# Side-chain changes in a minibinder against ribonuclease HI

The target is ribonuclease HI from the Terrabacteria group, an enzyme that cleaves RNA in RNA–DNA hybrids. Its site comprises helical surfaces, a lysine-bearing loop and a neighbouring acidic patch. The binder has 79 residues in three helices, with a long loop before the third.

Target sequence: MKGKGFVDGGARGNPGPAGAGAVLLGARPLTISKYLGKATNNVAEYTALVLLLRKAVEQGYGELEIFADSELMVRQINGQYKVKDEKLRGLYFQAAELIAKLQKFSLTHVPRAQNKEADKLVNEAIDRGC

Starting binder: SNDEARLFLYYLRLYYRIKRRIERLEESGGSSPEIIRLYKILLAIAGIILYIMNYFMPDGPADDDDNDDDADDAARRRR

Modelled complex:
């Protein structure tokens, strides 16, 4: 089962009130809009990826094409930059373990204008505050 | 380079697949000699991963929870 996903995370302030947003398109579509409390932009972005991967694996997806507008995260996940921050390392290895359960995985950078639905879900989570 | 990134990801994926096999064997009461052999392989793969990361993987931009790093304060959220 193949899915196409969009992830976004962000905070108002860095750190500040933060949210994780994701959309998964496929045979079992889903969305994620989760308030994270206080976090940085990078932590929120990685958390959105981990949440989407976990739910997609639970739903039986074997192949995922994921898009994100964080070039740093995309390059780190693709092995092009090392992950130095200790908190991001924890999230990175959680993502790597989930990715290893997939038959196929890709993560590609897209401009923010092409990630509007995930961004909306982030803002909804932060507005909700819970 | 692109080759080092692909090699890193290959060994990272292999690490977690072997880790899962060990976990399944431990849950089912699998044989101790096989579990020990798999742990030795896992340790070797961890060494390869750390070697590639330390010697061939660039640092990239700062990724800590600053702060605001630099160039990209709240605009990094980019709305």
């Amino acid at each position: 089962m193949k899915g196409k996903g969009f992830v976004d995370g962000g905070a108002r302030g860095n750190p500040g009130p933060a949210g994780a947003g994701a959309v998964l398109l496929g045979a079992r579509p889903l969305t994620i809009s989760k308030y994270l409390g206080k976090a940085t932009n990078n932590v929120a972005e990685y958390t959105a990826l981990v949440l989407l991967l976990r739910k997609a694996v639970e739903q039986g997806y074997g192949e995922l094409e994921i898009f994100a507008d964080s070039e740093l995260m995309v390059r780190q996940i693709n092995g092009q930059y090392k992950v130095k921050d200790e908190k991001l390392r924890g999230l990175y290895f959680q993502a790597a373990e989930l990715i290893a359960k997939l038959q196929k995985f890709s993560l590609t950078h897209v401009p923010r204008a092409q990630n509007k639905e995930a961004d909306k879900l982030v803002n909804e989570a932060i507005d909700r505050g819970c | 380079s692109n080759d080092e990134a692909r090699l890193f990801l290959y060994y990272l994926r292999l690490y977690y697949r072997i880790k899962r096999r060990i976990e399944r064997l431990e849950e089912s009461g699998g044989s101790s000699p096989e579990i020990i052999r798999l742990y030795k392989i896992l340790l070797a793969i961890a060494g390869i991963i750390l070697y590639i990361m330390n010697y061939f993987m660039p640092d990239g931009p700062a990724d800590d929870d600053d702060n605001d790093d630099d160039a990209d304060d709240a605009a990094r959220r980019r709305r």

All structures, and all judgements of whether binding rises, falls or holds, come from computation rather than measurement. Each mutant is compared with the parent sequence, the best design up to that point. Changed positions are always the binder's, and the residues they contact are the target's.

## R to Q at position 76

R76, in helix 3, only grazes target R112. The model suggests that changing it to Q leaves affinity about where it was. Q76 finds no lasting partner, so little appears lost or gained. The parent stays.

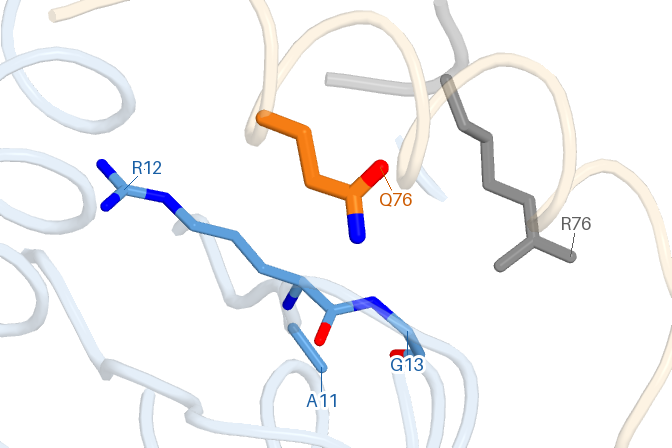
R to Q at position 76 near target A11, R12 and G13, with the old side chain gray, the new one orange and target residues blue. These views use one predicted model apiece and draw its polar contacts as dashes; some don't hold up in repeat predictions, and the text doesn't count them.

## R to P at position 13, A to R at 62, D to G at 63

R13, in helix 1, rests on target A100 and hydrogen-bonds to the L102 backbone. In the loop, A62 brushes L72 and K84, while D63 hydrogen-bonds to Q76 and the backbone of K84 and D85. With P, R and G in their places, predicted association deteriorates sharply. No reliable pose emerges, and the mutant is discarded. Proline may disrupt helix 1, though no change is isolated.

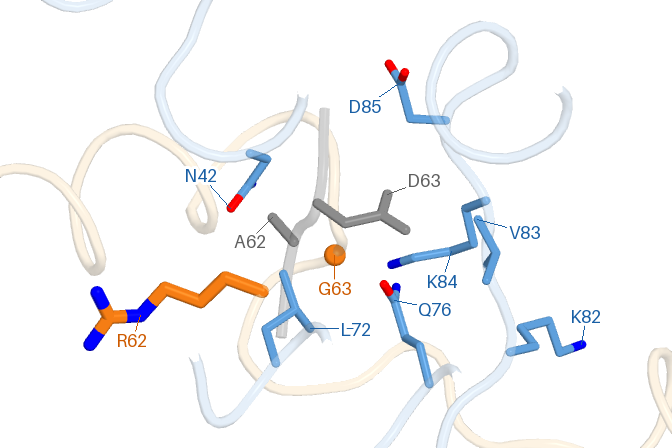
A to R at position 62 and D to G at 63, near target L72, Q76, K84 and D85.

## R to L at position 77

R77, in helix 3, forms salt bridges with target D8 and D119 but lies near the like-charged R112. For predicted binding, the change to L is inconsequential. L77 lies against G10 and A11, and its backbone hydrogen-bonds to R12. Relief from repulsion may offset the lost bridges. The parent is retained.

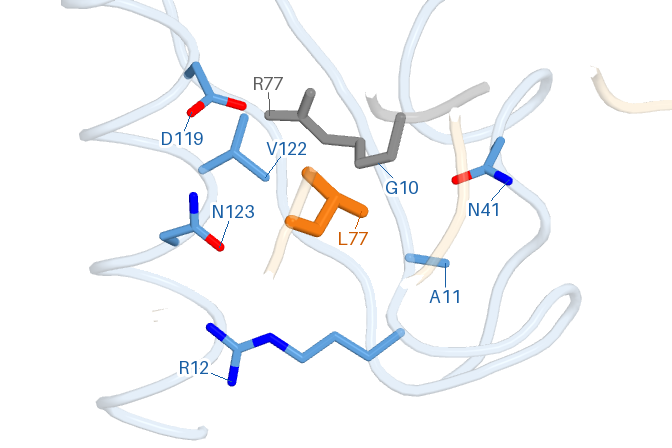
R to L at position 77, near target G10, A11, R12 and D119.

## R to Q at position 77

The same arginine, paired with target D8 and D119, now becomes Q. Modelled binding stays level. The pose shifts and Q77 holds no persistent contact, suggesting that neither charge nor packing is essential here. The parent stays.

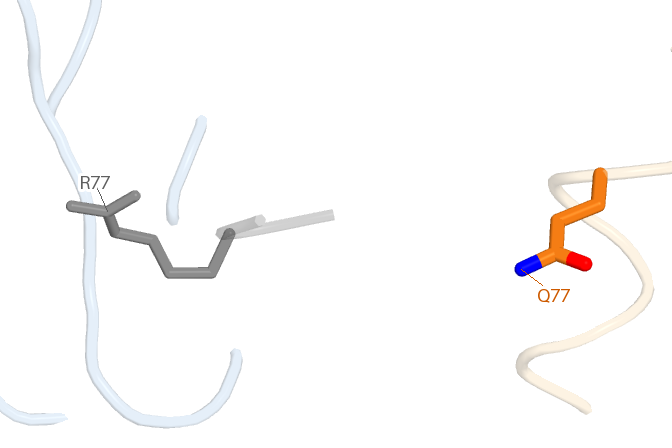
R to Q at position 77, with no target residue close enough to draw.

## L to S at position 9, Y to H at 16, D to Q at 63

In helix 1, L9 contacts target N78 and G79, and Y16 covers A96 and E97. D63 engages Q76, K84, D85 and L88. The predicted effect of substituting S, H and Q is strongly negative. The model cannot place the mutant confidently, and it is dropped. Reduced hydrophobic surface on helix 1 is one possible cause.

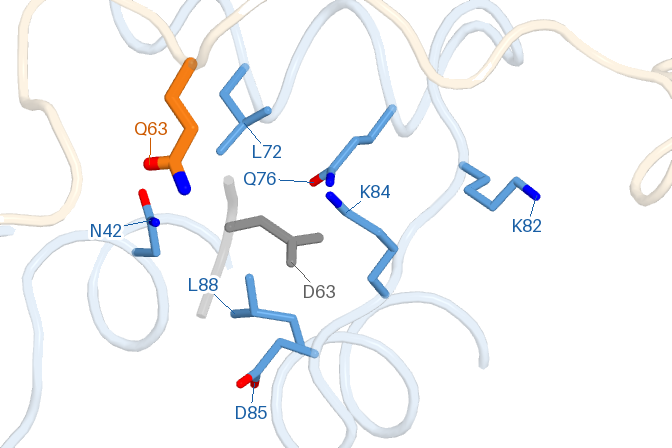
D to Q at position 63, near target Q76, K84, D85 and L88.

## Y to I at position 16

Here Y16, lying over target A96 and E97, changes alone. The model suggests that I leaves affinity far lower than before. No dependable pose remains, probably because a short, branched side chain cannot cover the target helix as the ring does. The parent keeps Y16.

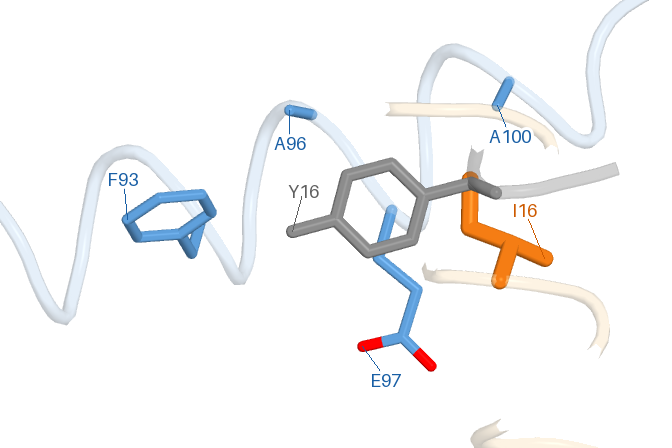
Y to I at position 16, near target F93, A96, E97 and A100.

## F to I at position 8

F8, in helix 1, makes only glancing contact with target G79 and Y92. With I there, computed association deteriorates greatly, and the pose becomes uncertain. Such faint contacts do not explain the result, although the ring might support the binder's own fold. F8 is kept.

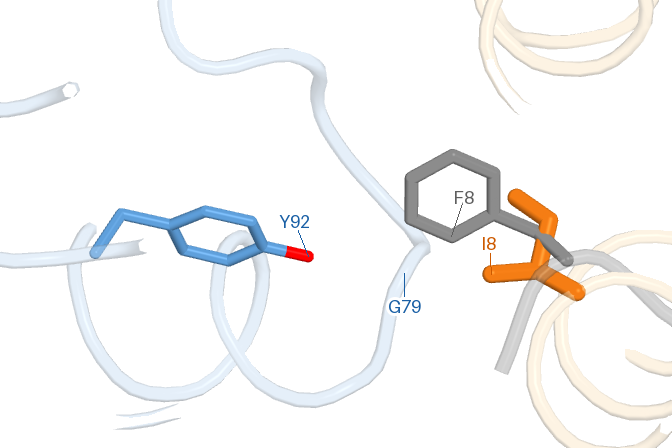
F to I at position 8, near target G79 and Y92.

## L to F at position 9, R to S at 20, D to E at 59

L9 sits on target N78 and G79. R20, also in helix 1, contacts K101 and hydrogen-bonds to the A100 backbone, while loop residue D59 pairs with K82. For predicted binding, the switch to F, S and E is very harmful. F9 reaches I77, I99 and F105, but S20 disengages, E59 lacks the salt bridge, and binder L12 leaves target Y92. The larger ring may disturb how helix 1 sits, or the lost bridge may matter. The parent stays.

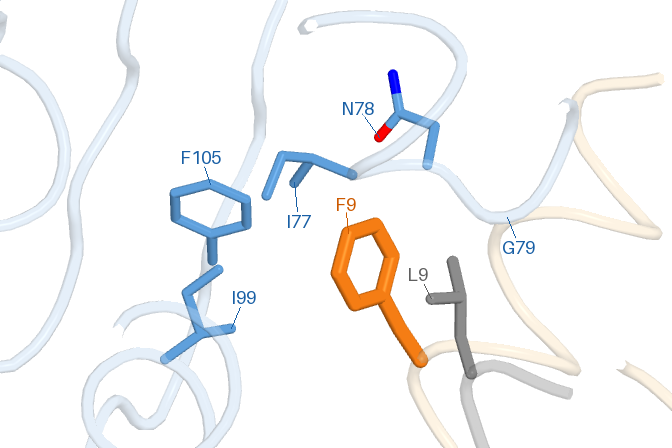
L to F at position 9, near target I77, N78, I99 and F105.

## N to Y at position 54

N54, in helix 2, scarcely reaches target K82. Given the change to Y, predicted binding rises. Y54 lies against K82, and the backbone of binder Y55 gains a hydrogen bond to that lysine. A longer side chain plausibly helps secure this target loop. The mutant becomes the parent sequence.

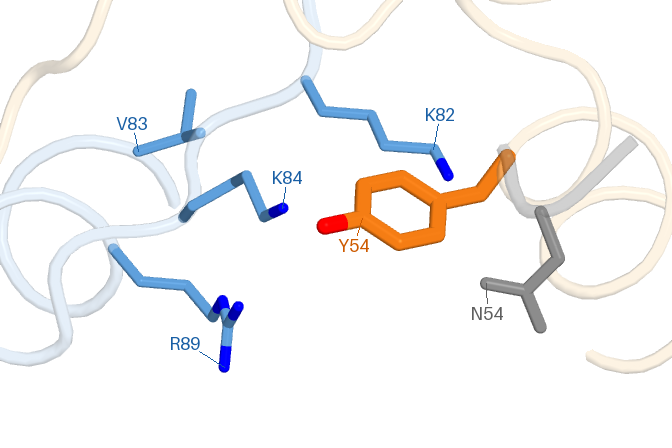
N to Y at position 54, near target K82, V83, K84 and R89.

## Y to F at position 54, P to I at 58, A to S at 62

Y54 rests on target K82, P58 shares a backbone hydrogen bond with it, and A62 skims L72. The computed effect of introducing F, I and S is strongly negative, with no trustworthy pose. Losing proline may loosen the binder loop, but the other changes could contribute. None is carried forward.

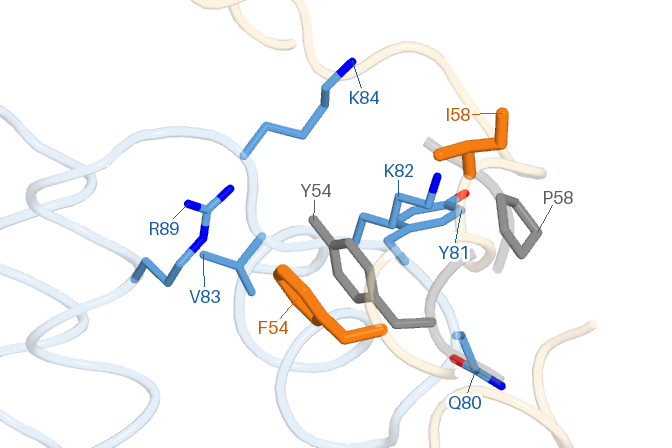
Y to F at position 54 and P to I at 58, near target Y81, K82 and R89.

## A to S at position 5, P to V at 58, R to E at 78

A5, in helix 1, touches target G79, P58 bonds backbone to backbone with K82, and R78, in the tail, lies near the like-charged R112. The model suggests that S, V and E together leave affinity much lower. S5 hydrogen-bonds to N78 and Q80, V58 preserves the backbone bond, and E78 has no stable partner. Elsewhere, binder L12 loses target Y92 and binder D59 loses a salt bridge to target K84. These losses may outweigh the new bonds. The parent stays.

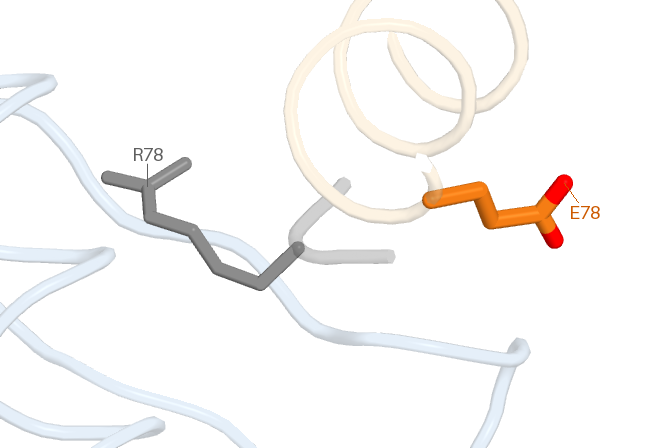
R to E at position 78, with no target residue within drawing range.

## R to L at position 13, Y to E at 54, R to K at 76

R13 lies on target I99 and A100, Y54 lies on K82, and the R76 backbone hydrogen-bonds to R112. With L, E and K substituted, modelled association improves. L13 covers the nonpolar patch of A96, I99 and A100. E54 still contacts K82, hydrogen-bonds to it through the backbone and adds a salt bridge to R89. K76 pairs with D8 and D69. Each suits its surroundings, so credit cannot be assigned. All three enter the parent sequence.

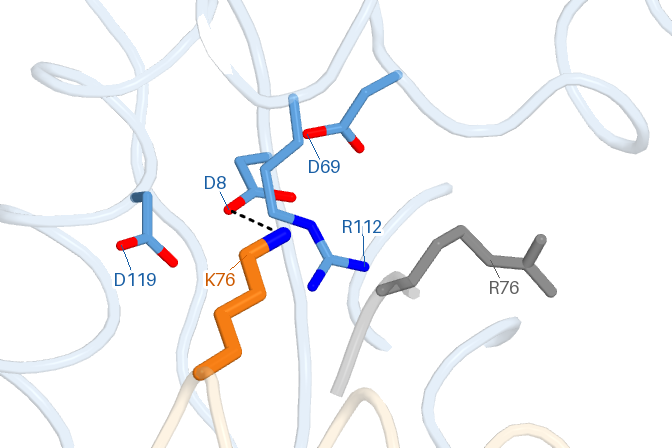
R to K at position 76, near target D8, D69, R112 and D119.

## E to D at position 54, A to Q at 62, D to L at 72

E54 engages target K82 and R89, A62 grazes L72, and D72, in helix 3, pairs with R112. For predicted binding, the change to D, Q and L is harmful. D54 keeps the R89 bridge and backbone bond but no longer lies against K82. Q62 makes only faint contacts, and L72 of the binder makes none that last. Shorter reach at 54 or the missing R112 bridge could be responsible. The parent is unchanged.

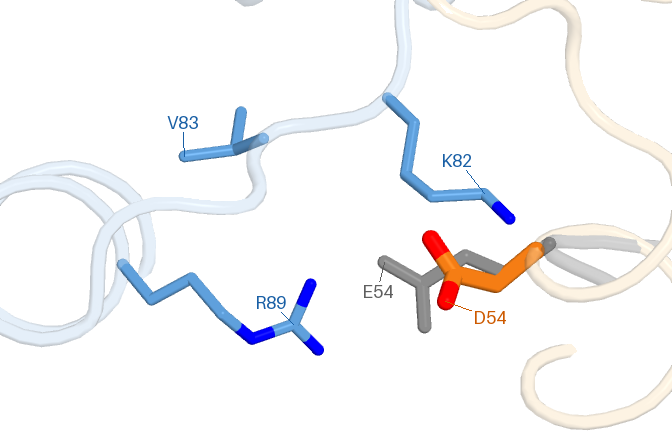
E to D at position 54, near target K82, V83 and R89.

## E to V at position 54, D to N at 59, R to H at 79

E54 and D59 form salt bridges with target R89 and K82 respectively, and the terminal R79 rests on R12. Given V, N and H, computed binding drops steeply. V54 still contacts K82 and H79 still contacts R12, but N59 hardly touches the target. Removing two acids from a basic surface is the likely cost. The mutant is set aside.

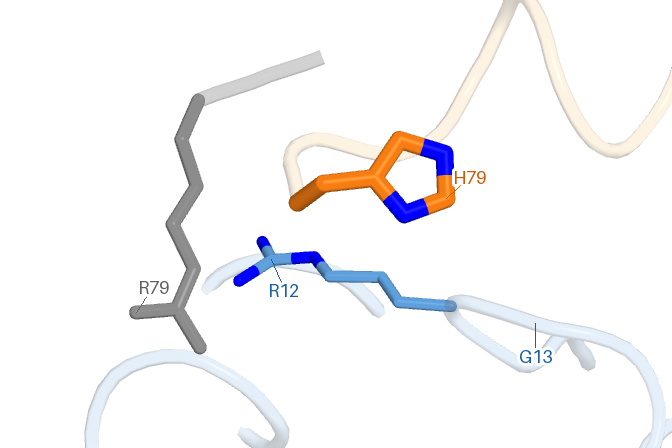
R to H at position 79, near target R12 and G13.

## R to A at position 20, D to Y at 63, D to T at 70

R20 contacts target A100 and K101, D63 bonds to Q76, K84 and D85, and D70, in helix 3, has no regular partner. The predicted effect of A, Y and T is neutral. A20 and T70 hold no contacts, while Y63 retains a hydrogen bond to Q76 and lies against L72 and L88. Ring packing may compensate for the lost bonds. The parent stays.

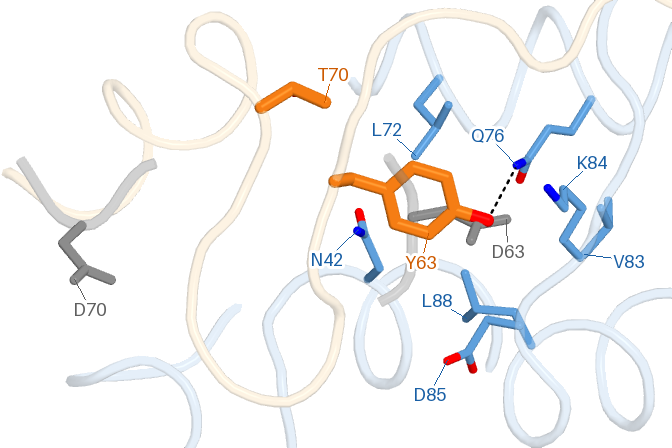
D to Y at position 63 and D to T at 70, with target L72, Q76 and L88.

## L to Y at position 13, M to F at 57, P to W at 61

L13 covers target A96, I99 and A100. In the loop, M57 contacts G79, Y81 and K82, and P61 contacts L72 and Y81. The model suggests that Y, F and W leave affinity far lower. The pose shifts: Y13 moves onto F93, A96 and E97, F57 has only a backbone bond to K82, and W61 meets K82 through K84. Binder L12 and Y16 both leave target A96, so the added bulk probably displaces helix 1. The parent is retained.

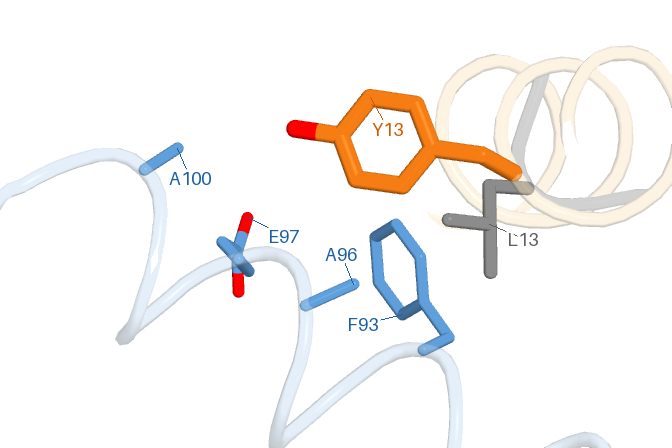
L to Y at position 13, near target F93, A96, E97 and A100.

## The final design

The best design carries R to L at position 13, N to E at 54 (by way of Y) and R to K at 76. It is predicted to bind far better than the starting sequence, with a confidently modelled interface.

Final binder: SNDEARLFLYYLLLYYRIKRRIERLEESGGSSPEIIRLYKILLAIAGIILYIMEYFMPDGPADDDDNDDDADDAAKRRR

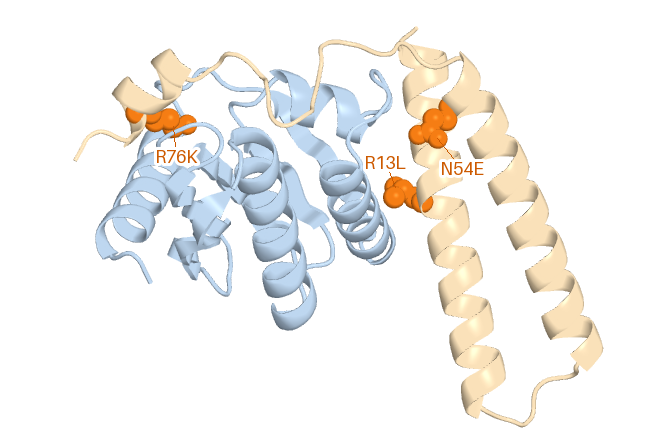
The final complex, with the target pale blue, the binder pale orange and side chains that differ from the start as orange spheres.

## What the predictions favor

The predictions favor a nonpolar face on helix 1, with binder L12, L13 and Y16 covering the target helix from Y92 to A100. The aromatic residues at binder positions 8 and 16 should stay, since isoleucine at either sharply lowers predicted binding.

Target K82 and R89 appear to suit a long side chain at binder position 54, with E in the best design, and an aspartate at 59. Binder M57, P58 and P61 fit the adjoining target surface. In helix 3, binder D72 and K76 complement target R112 and D8/D69. Apart from Y at 54, the evidence for these choices comes from combined changes.

Binder position 77 is permissive, and 20, 63 and 70 tolerate one joint replacement. The predictions disfavor combinations that put proline in helix 1, remove P58, neutralize the acids facing the basic surface, or crowd the interface with larger rings.